# Tuning a nanobody against a response regulator

The target is a response regulator transcription factor from Pseudomonadota, possibly just one domain of it.

Target sequence: MKPQAQLTERETEVLRLLVRGFTVNEISAQLNRTKQTISTQKKSAMSKLNARNDFELLQCAQSLGLVS

Starting nanobody, numbered sequentially along the chain: EVQLQASGGGLVQAGGSLRLSCAASGRTSGILVMAWFRQAPGKEREFVTAITWRVGRTSYTDSVKGRFTISRDNAKNTVYLEMNSLKPEDTAVYYCATTTSFFDYGYDGPGEYQYWGQGTQVTVSS

Predicted complex (target, then binder):
């Protein structure tokens, strides 16, 4: 994970909910965004953080202090 | 990677109670959700309950609501299933399960879970 990675506010919202165990369906409903939008925001966050899978994304989120 | 050890099963009369435990070891930092499934003889494995690891949100199958309670102890990497008002229909091998992958739809699909415990037998006599 690179220290200069910049997540948008919307990508950060999605990542916080994912690491808390919410499903994409639940995030879609809670944020009033389509499931496709949530998936795109997750993929964009993964690209920015250089995370290749869900486990790496969780590790990056931990390093950024997004899990609490 | 992640190992799960389920325990606490046994024989109990209808109306009785049991408490199951599932301890996780190995690479537990990626755990997002812990779940219990059960399998009765001749039937497919079915979802019982799940709890989200960090915030403790719970989900239950309809037939156990009000009778079963899932909880977790993050410090011990352990989840518990308190089973009350047990019925003969609750007789099954109970399996705990987890995954390090995020969920798309819900917690009730066994295919969503990568790691499984050995199971513990619960027998409820009438």
């Amino acid at each position: 994970m690179k220290p200069q990675a910049q997540l948008t506010e919307r990508e950060t919202e999605v990542l916080r909910l994912l690491v808390r165990g919410f499903t994409v369906n639940e995030i879609s409903a809670q944020l009033n965004r389509t499931k496709q939008t949530i998936s795109t925001q997750k993929k964009s966050a993964m690209s920015k953080l250089n995370a290749r899978n869900d486990f790496e994304l969780l590790q990056c989120a931990q390093s950024l202090g997004l899990v609490s | 990677e992640v190992q799960l050890q389920a325990s606490g099963g046994g024989l109990v009369q209808a109306g009785g109670s049991l408490r199951l435990s599932c301890a996780a070891s190995g690479r537990t930092s990626g755990i997002l959700v812990m779940a219990w499934f059960r399998q009765a003889p001749g039937k497919e494995r079915e979802f019982v309950t799940a709890i989200t690891w960090r915030v403790g949100r719970t989900s239950y199958t309809d037939s156990v609501k009000g009778r079963f309670t899932i909880s977790r102890d993050n410090a011990k990497n352990t989840v518990y299933l308190e089973m009350n008002s047990l019925k003969p229909e609750d007789t099954a091998v109970y399996y705990c399960a987890t995954t390090t992958s995020f969920f798309d739809y819900g917690y009730d699909g066994p295919g969503e879970y990568q790691y499984w415990g050995q199971g513990t037998q619960v027998t409820v006599s009438s």

The structures and outcomes described here are a model's predictions, plausible but untested by experiment.

## The CDR3 aromatics and their CDR2 neighbours

Q: The binder's Phe102 sits against target Leu18, Val19, Asp54 and Leu57, and its Tyr105 makes a backbone hydrogen bond to target Asn25. Does it bind better with F102Y and Y105F?

A: No, predicted binding is worse, so the starting design remains the parent. Both positions keep their contacts, and Tyr102 adds a hydrogen bond to the backbone of target Leu58, but binder Leu32 stops packing against that leucine. A hydroxyl may be awkward in this largely greasy site.

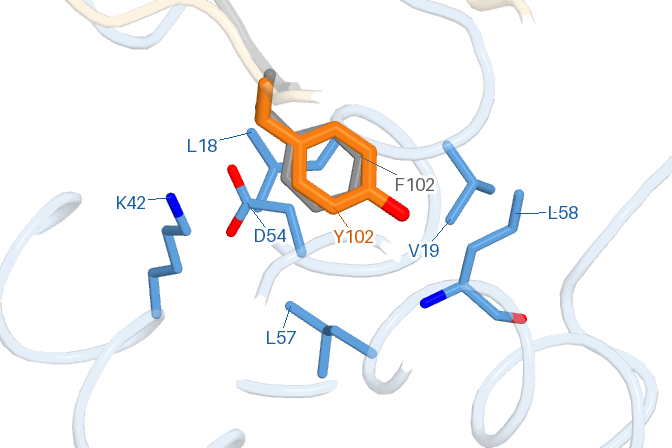
F102Y near target Leu18, Val19, Asp54 and Leu58, with the old side chain gray, the new one orange and target residues blue. Here and below, any dashes link polar atoms that lie close in one sampled model; the text counts only contacts that most of the models share.

Q: Binder Arg57 lies against target Phe22 and forms a salt bridge with Glu26. Binder Tyr107 touches target Thr23 and hydrogen-bonds to Glu26 and the Gly21 backbone. Is the R57G, Y107Q mutant an improvement?

A: No, a large predicted regression, with no reliable binding pose. Replacing both partners of target Glu26 at once may be too costly.

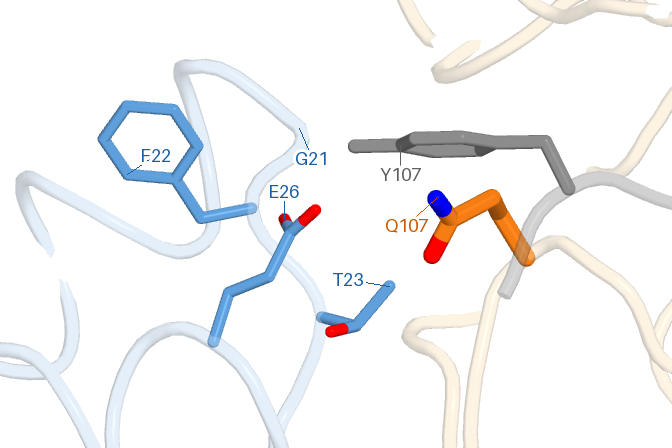
Y107Q beside target Gly21, Phe22, Thr23 and Glu26.

Q: Binder Thr52 rests on target Gly21, while binder Ser101 grazes target Asp54. Would binding be better or worse after T52D and S101A?

A: Far worse in the model, which cannot place the binder with confidence. One possible cause is the price of burying a charged aspartate against the target's backbone.

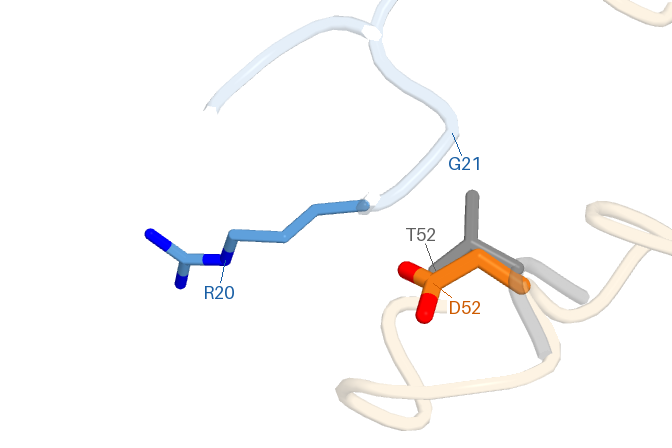
T52D next to target Arg20 and Gly21.

## CDR1 and CDR3 across the target's face

Q: Binder Gly30 skims target Phe55 and Leu58. In CDR3, Phe103 covers target Thr23 and pairs backbones with Val24, while Tyr105 bonds to target Asn25. Is binding better with G30R, F103G and Y105D?

A: No, it is predicted to be worse. Arg30 reaches target Phe55, Gly103 keeps the backbone bond, and Asp105 bonds to target Asn25 and pairs its charge with Lys35. However, binder Arg27 leaves target Phe55 and binder Tyr107 loses both hydrogen bonds. Together with the missing ring at 103, those losses may outweigh the gains.

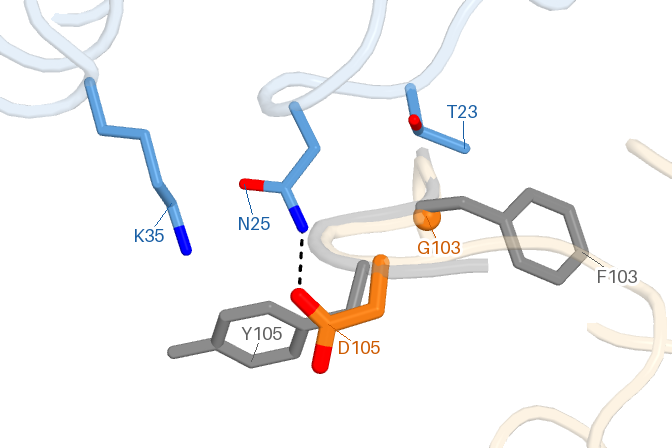
F103G and Y105D with target Thr23, Asn25 and Lys35.

Q: Binder Gly30 only brushes target Phe55 and Leu58, and binder Val33 has a similarly faint contact with target Gly21. Do G30I and V33T improve binding?

A: No, the model shows a large regression and no dependable pose. These slight contacts do not explain it.

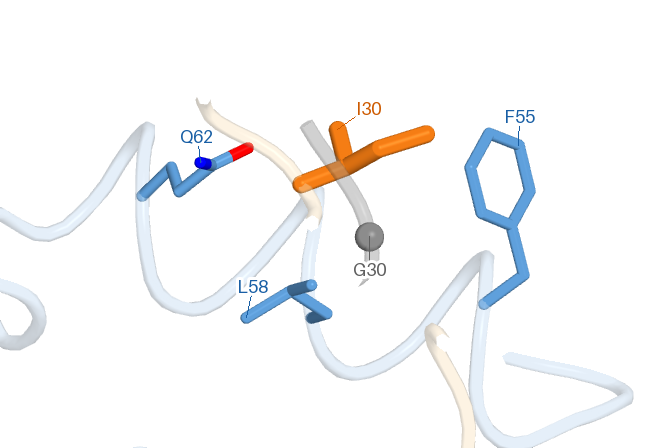
G30I facing target Phe55, Leu58 and Gln62.

Q: Binder Leu32 leans on target Val19 and Leu58. In CDR3, Thr100 grazes target Asp54 and Phe55, and Tyr107 engages target Gly21, Thr23 and Glu26. Would binding be better or worse after L32Q, T100F and Y107H?

A: Better, by prediction, and this mutant becomes the parent. His107 keeps only the hydrogen bond to the target's Gly21 backbone, Gln32 and Phe100 make little contact, and binder Arg54 gains packing against target Leu58. The loops may settle more comfortably, but the contacts offer no clear explanation, and no single change can take the credit.

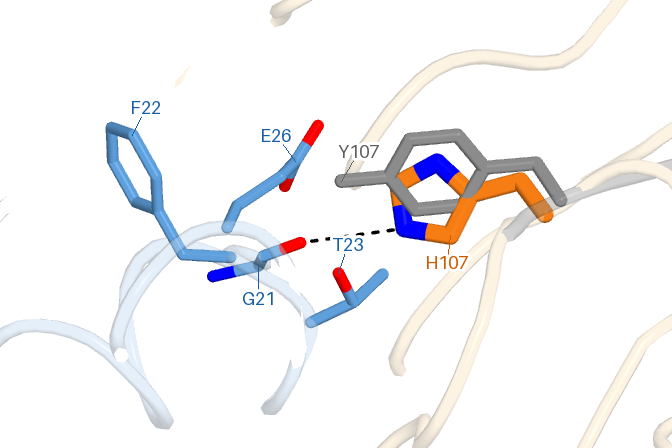
Y107H alongside target Gly21, Phe22, Thr23 and Glu26.

Q: The new parent's Gln32 hardly reaches target Asp54 and Leu58, while its Asp104 pairs backbones with target Val24 and Asn25. Does it bind better with Q32N and D104Y?

A: No, computed binding is worse. Asn32 makes little contact. Tyr104 bonds to the backbones of target Gly21 and Val24 and covers Thr23, while binder Phe103 loses its backbone bond and shifts to target Val24, Ile38 and Ser39. The added ring seems to push CDR3 out of register.

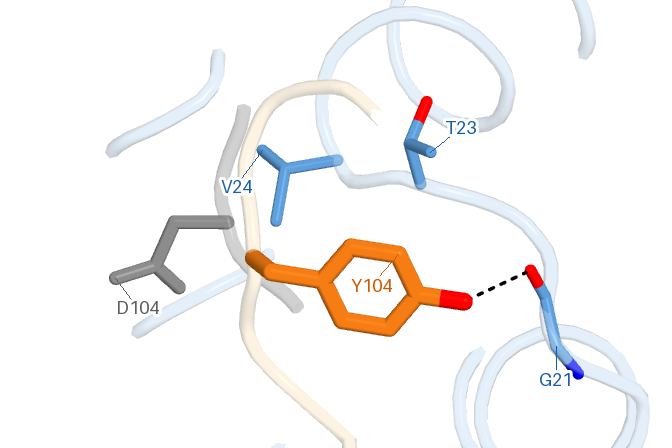
D104Y near target Gly21, Thr23 and Val24.

Q: In CDR1, Arg27 rests on target Phe55, and Ser29 skims target Phe55 and Leu58. Binder Phe103 holds target Thr23 and Val24. Is the R27P, S29K, F103W mutant an improvement?

A: No, a steep predicted regression that leaves the pose uncertain. Proline could distort CDR1, or tryptophan could be too bulky at 103.

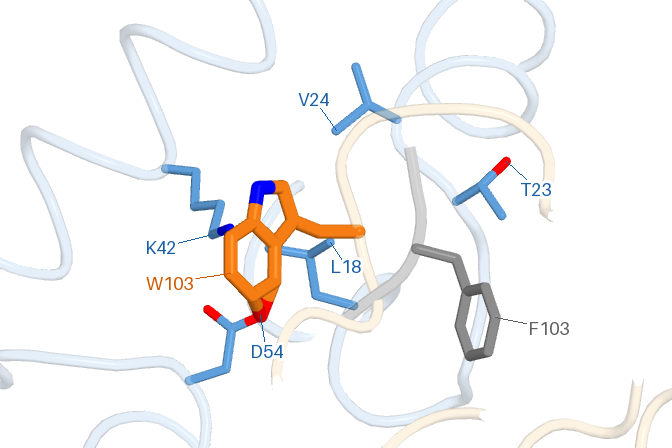
F103W among target Leu18, Thr23, Val24, Lys42 and Asp54.

## The CDR2 arginines and the loop serines

Q: Binder Thr52, Arg57 and Ser101 meet target Gly21, Phe22 and Asp54 respectively, the last only lightly. Would binding be better or worse after T52I, R57K and S101W?

A: Much worse, according to the model, with no convincing pose. The larger side chains at 52 and 101 may simply lack room.

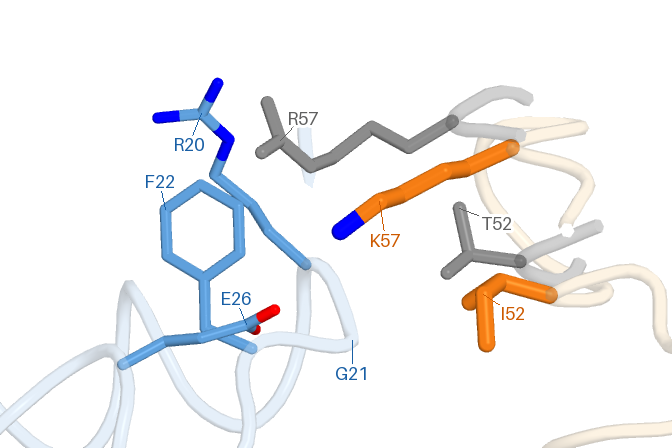
R57K and T52I beside target Arg20, Gly21, Phe22 and Glu26.

Q: Binder Arg54 hydrogen-bonds to the backbone of target Val19 and lies along Leu58 and Val67, while binder Arg57 touches target Phe22. Is binding better with R54V and R57I?

A: No, it is predicted to be far worse, and the binder's placement is unreliable. Both replacements branch close to the backbone, which may suit this loop poorly, and neither side chain can form hydrogen bonds.

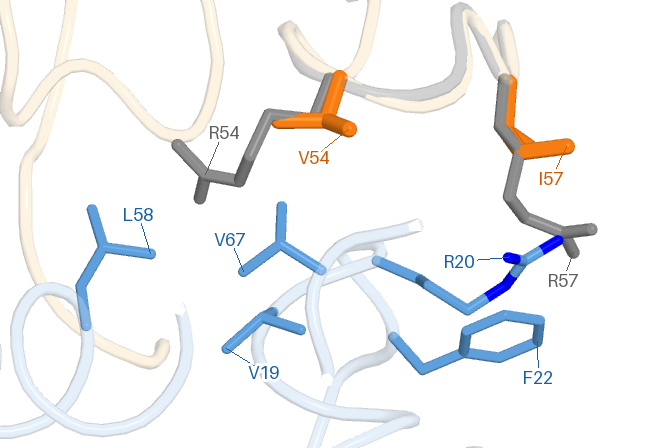
R57I and R54V, overlaid on the parent's pose, with target Val19, Phe22, Leu58 and Val67.

Q: Binder Ser29 brushes target Phe55 and Leu58, and binder Ser101 brushes target Asp54. Do S29G and S101G improve on the parent?

A: No, they give a predicted regression. Gly29 still grazes target Leu58, and Gly101 target Asp54, so the contacts say little. Glycine may loosen the loops, making them costlier to order on binding.

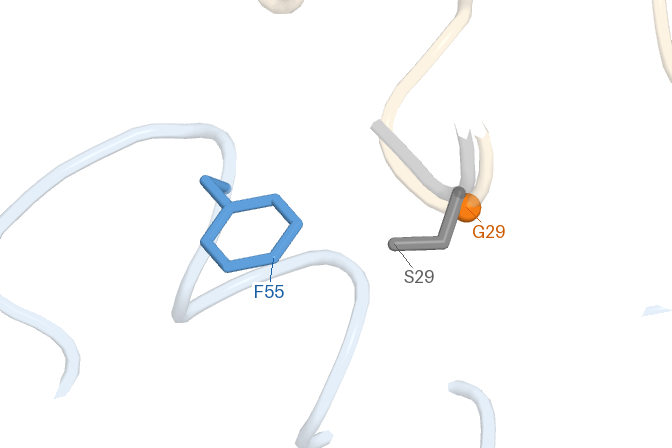
S29G near target Phe55.

Q: With binder Arg57 on target Phe22 and binder Ser101 just reaching target Asp54, would binding be better or worse after R57K and S101G?

A: Worse, the model suggests, even though Lys57 stays on target Phe22 and forms a salt bridge with Glu26. Gly101 keeps its faint contact. Both mutants carrying S101G lose ground, which casts suspicion on that change without isolating it.

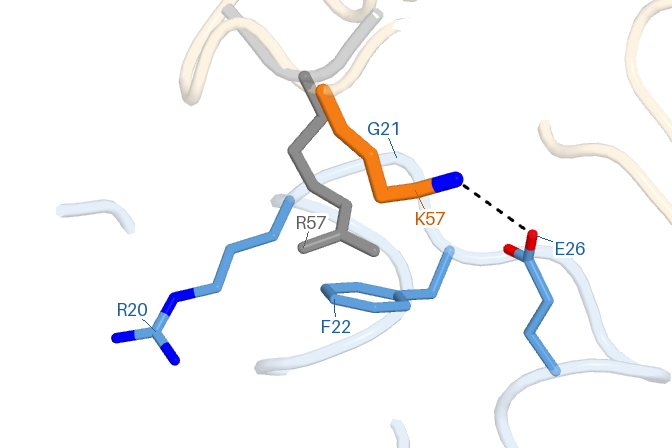
R57K with target Arg20, Gly21, Phe22 and Glu26.

Q: In CDR2, Thr52 touches target Gly21, and Arg54 spans target Val19, Leu58 and Val67. Binder Phe103 engages target Thr23 and Val24. Does the nanobody bind better with T52L, R54P and F103N?

A: No, predicted binding is far worse, and no trustworthy pose emerges. Proline may bend CDR2 out of shape, while asparagine offers much less packing surface than phenylalanine.

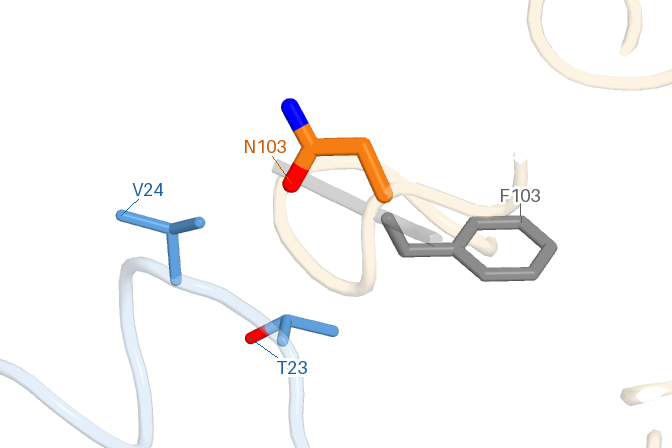
F103N, overlaid on the parent's pose, beside target Thr23 and Val24.

## The CDR3 backbone and the target's Arg20–Asn25 stretch

Q: Binder Phe100 grazes target Asp54 and Phe55, and binder Phe102 nestles among target Leu18, Val19, Asp54, Leu57 and Leu58. Binder Asp104 pairs backbones with target Val24 and Asn25. Is the F100I, F102Y, D104S mutant an improvement?

A: No, a large computed regression, without a settled pose. Tyrosine at 102 again appears in a losing mutant, consistent with a site that prefers a plain ring, though the other changes may contribute.

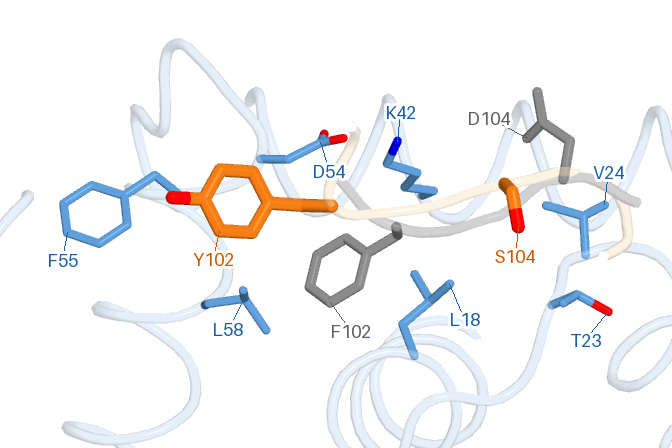
F102Y and D104S near target Leu18, Val24, Asp54 and Leu58.

Q: Binder Arg57 leans on target Phe22, and binder Phe100 lightly meets target Asp54 and Phe55. Would binding be better or worse after R57W and F100L?

A: Far worse in the prediction, with the pose in doubt. A rigid, neutral tryptophan may be a poor substitute for a flexible, positive side chain near target Glu26.

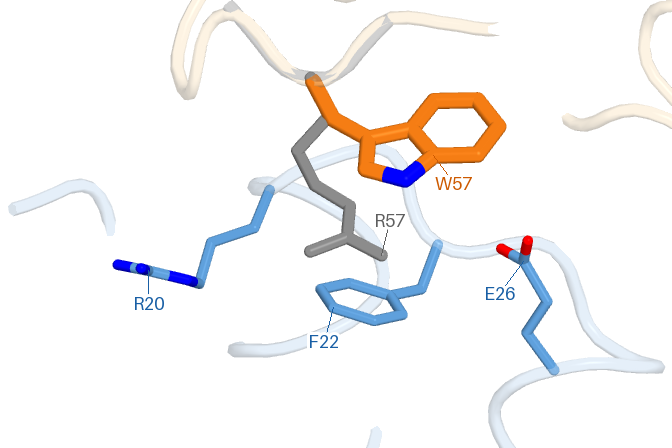
R57W, overlaid on the parent's pose, with target Arg20, Phe22 and Glu26.

Q: Binder Val55 sits against target Arg20. Binder Tyr105 touches target Lys35 and makes backbone hydrogen bonds to Thr23 and Asn25. Is binding better with V55R and Y105L?

A: No, it is expected to be much worse, and the model finds no reliable fit. Repulsion between the new arginine and target Arg20 is a plausible cause.

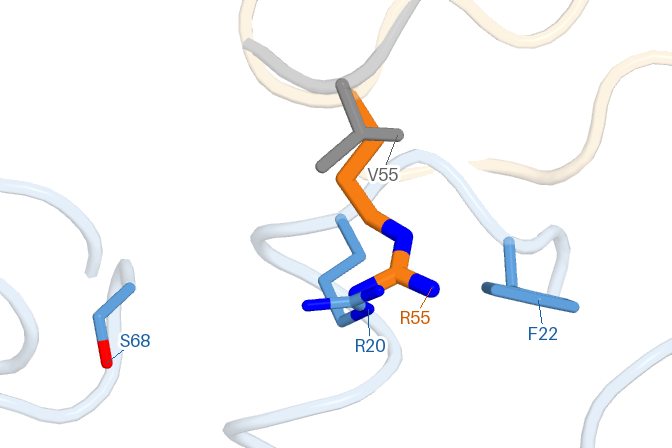
V55R, overlaid on the parent's pose, near target Arg20, Phe22 and Ser68.

Q: Binder Phe102 fills the site around target Leu18 and Leu57, while binder Asp104 and Tyr105 make backbone bonds along target Thr23 to Asn25. Do F102N, D104E and Y105F improve binding?

A: No, they bring a severe predicted regression and an uncertain pose. Small, polar asparagine probably cannot replace a ring surrounded by leucines and valine, although it is not tested alone.

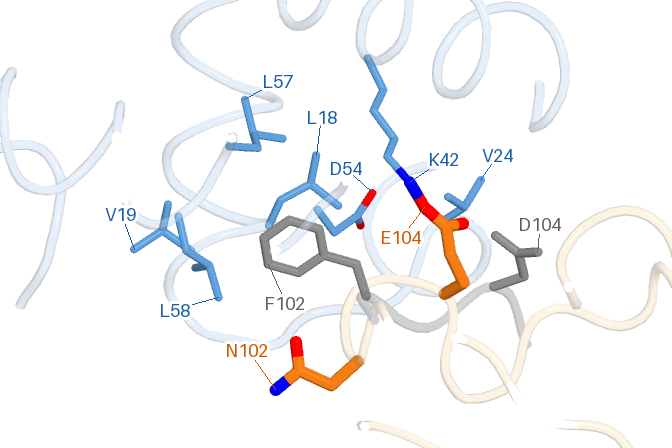
F102N and D104E among target Leu18, Val19, Val24, Asp54 and Leu57.

## Around the target's Leu58 and Val67

Q: Binder Gly30 scarcely reaches target Phe55 and Leu58. Binder Arg54 bonds to the target's Val19 backbone and rests on Leu58 and Val67. Would binding be better or worse after G30L and R54L?

A: Better, the model predicts, and both changes pass into the parent. Leu30 covers target Phe55, Leu58 and Gln62, while Leu54 lies against target Arg20 and Val67. Binder Ser29 gains a hydrogen bond to target Gln62, and binder Gln32 and Phe100 close in on target Leu58. Broader nonpolar packing probably more than repays the lost arginine hydrogen bond, though the two changes cannot be credited separately.

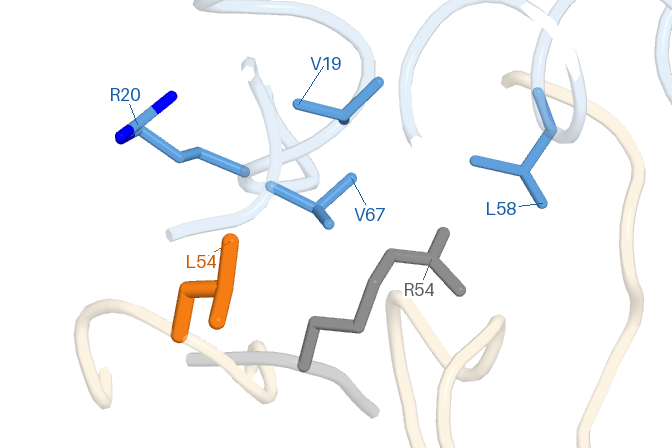
R54L with target Val19, Arg20, Leu58 and Val67.

Q: Binder Gln32 now presses on target Leu58, binder Leu54 on target Arg20 and Val67, and binder Phe103 on target Thr23. Is the Q32L, L54S, F103I mutant an improvement?

A: No, a large predicted regression. Leu32 meets target Asp54 and Leu58, and Ile103 preserves the old contacts, but Ser54 makes only glancing ones. Binder Leu30 slips off target Leu58 and Gln62, and binder Ser29 loses its hydrogen bond. Looser packing by both CDR1 and CDR2 is the likely cost.

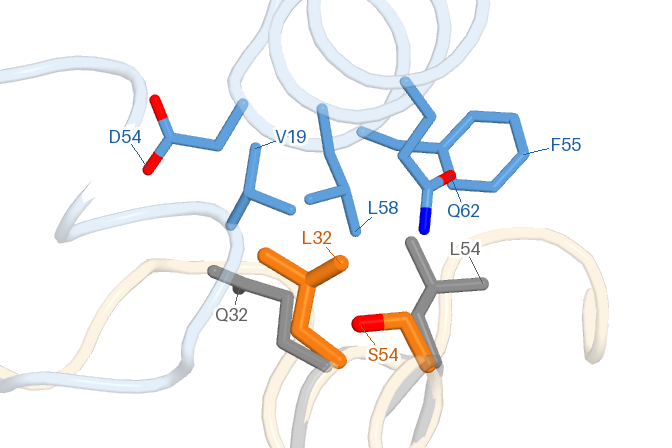
Q32L and L54S, with the parent overlaid on the mutant's pose, near target Val19, Asp54, Leu58 and Gln62.

## The whole interface

The best design carries G30L, L32Q, R54L, T100F and Y107H. It is predicted to bind far better than the starting nanobody, with moderate confidence in the modelled interface.

Final sequence: EVQLQASGGGLVQAGGSLRLSCAASGRTSLIQVMAWFRQAPGKEREFVTAITWLVGRTSYTDSVKGRFTISRDNAKNTVYLEMNSLKPEDTAVYYCATTFSFFDYGHDGPGEYQYWGQGTQVTVSS

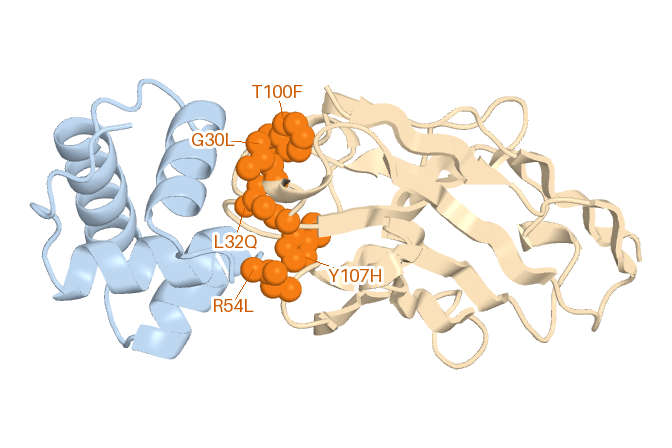
The final complex, with the target pale blue, the binder pale orange and side chains that differ from the start as orange spheres.

The predictions favor a binder that covers the target's nonpolar surface while pairing with its exposed backbone. Since every mutant combines changes, preferences at single positions remain inferences.

In CDR3, the favored arrangement has a plain aromatic ring at 102, among target Leu18, Val19, Leu57 and Leu58. Binder Phe103 and Asp104 pair backbones with target Val24 and Asn25, with binder Tyr105 packed alongside. A hydrogen-bonding side chain at 107 reaches the target's Gly21 backbone.

Around that core, the model favors binder Leu30 and Phe100 over target Phe55 and Leu58, and binder Leu54 against target Arg20 and Val67. It also favors keeping the binder's compact Ser29, Thr52, Val55 and Ser101, along with its Arg57 beside target Phe22 and Glu26.

The changes to avoid, on these predictions, are added polarity at binder position 102, replacing the ring at 103, bulk at 104, new charges at 52 or 55, and new glycines or prolines in the loops. An extra hydrogen bond or salt bridge is not enough by itself, since several mutants gain one and are still predicted to bind worse.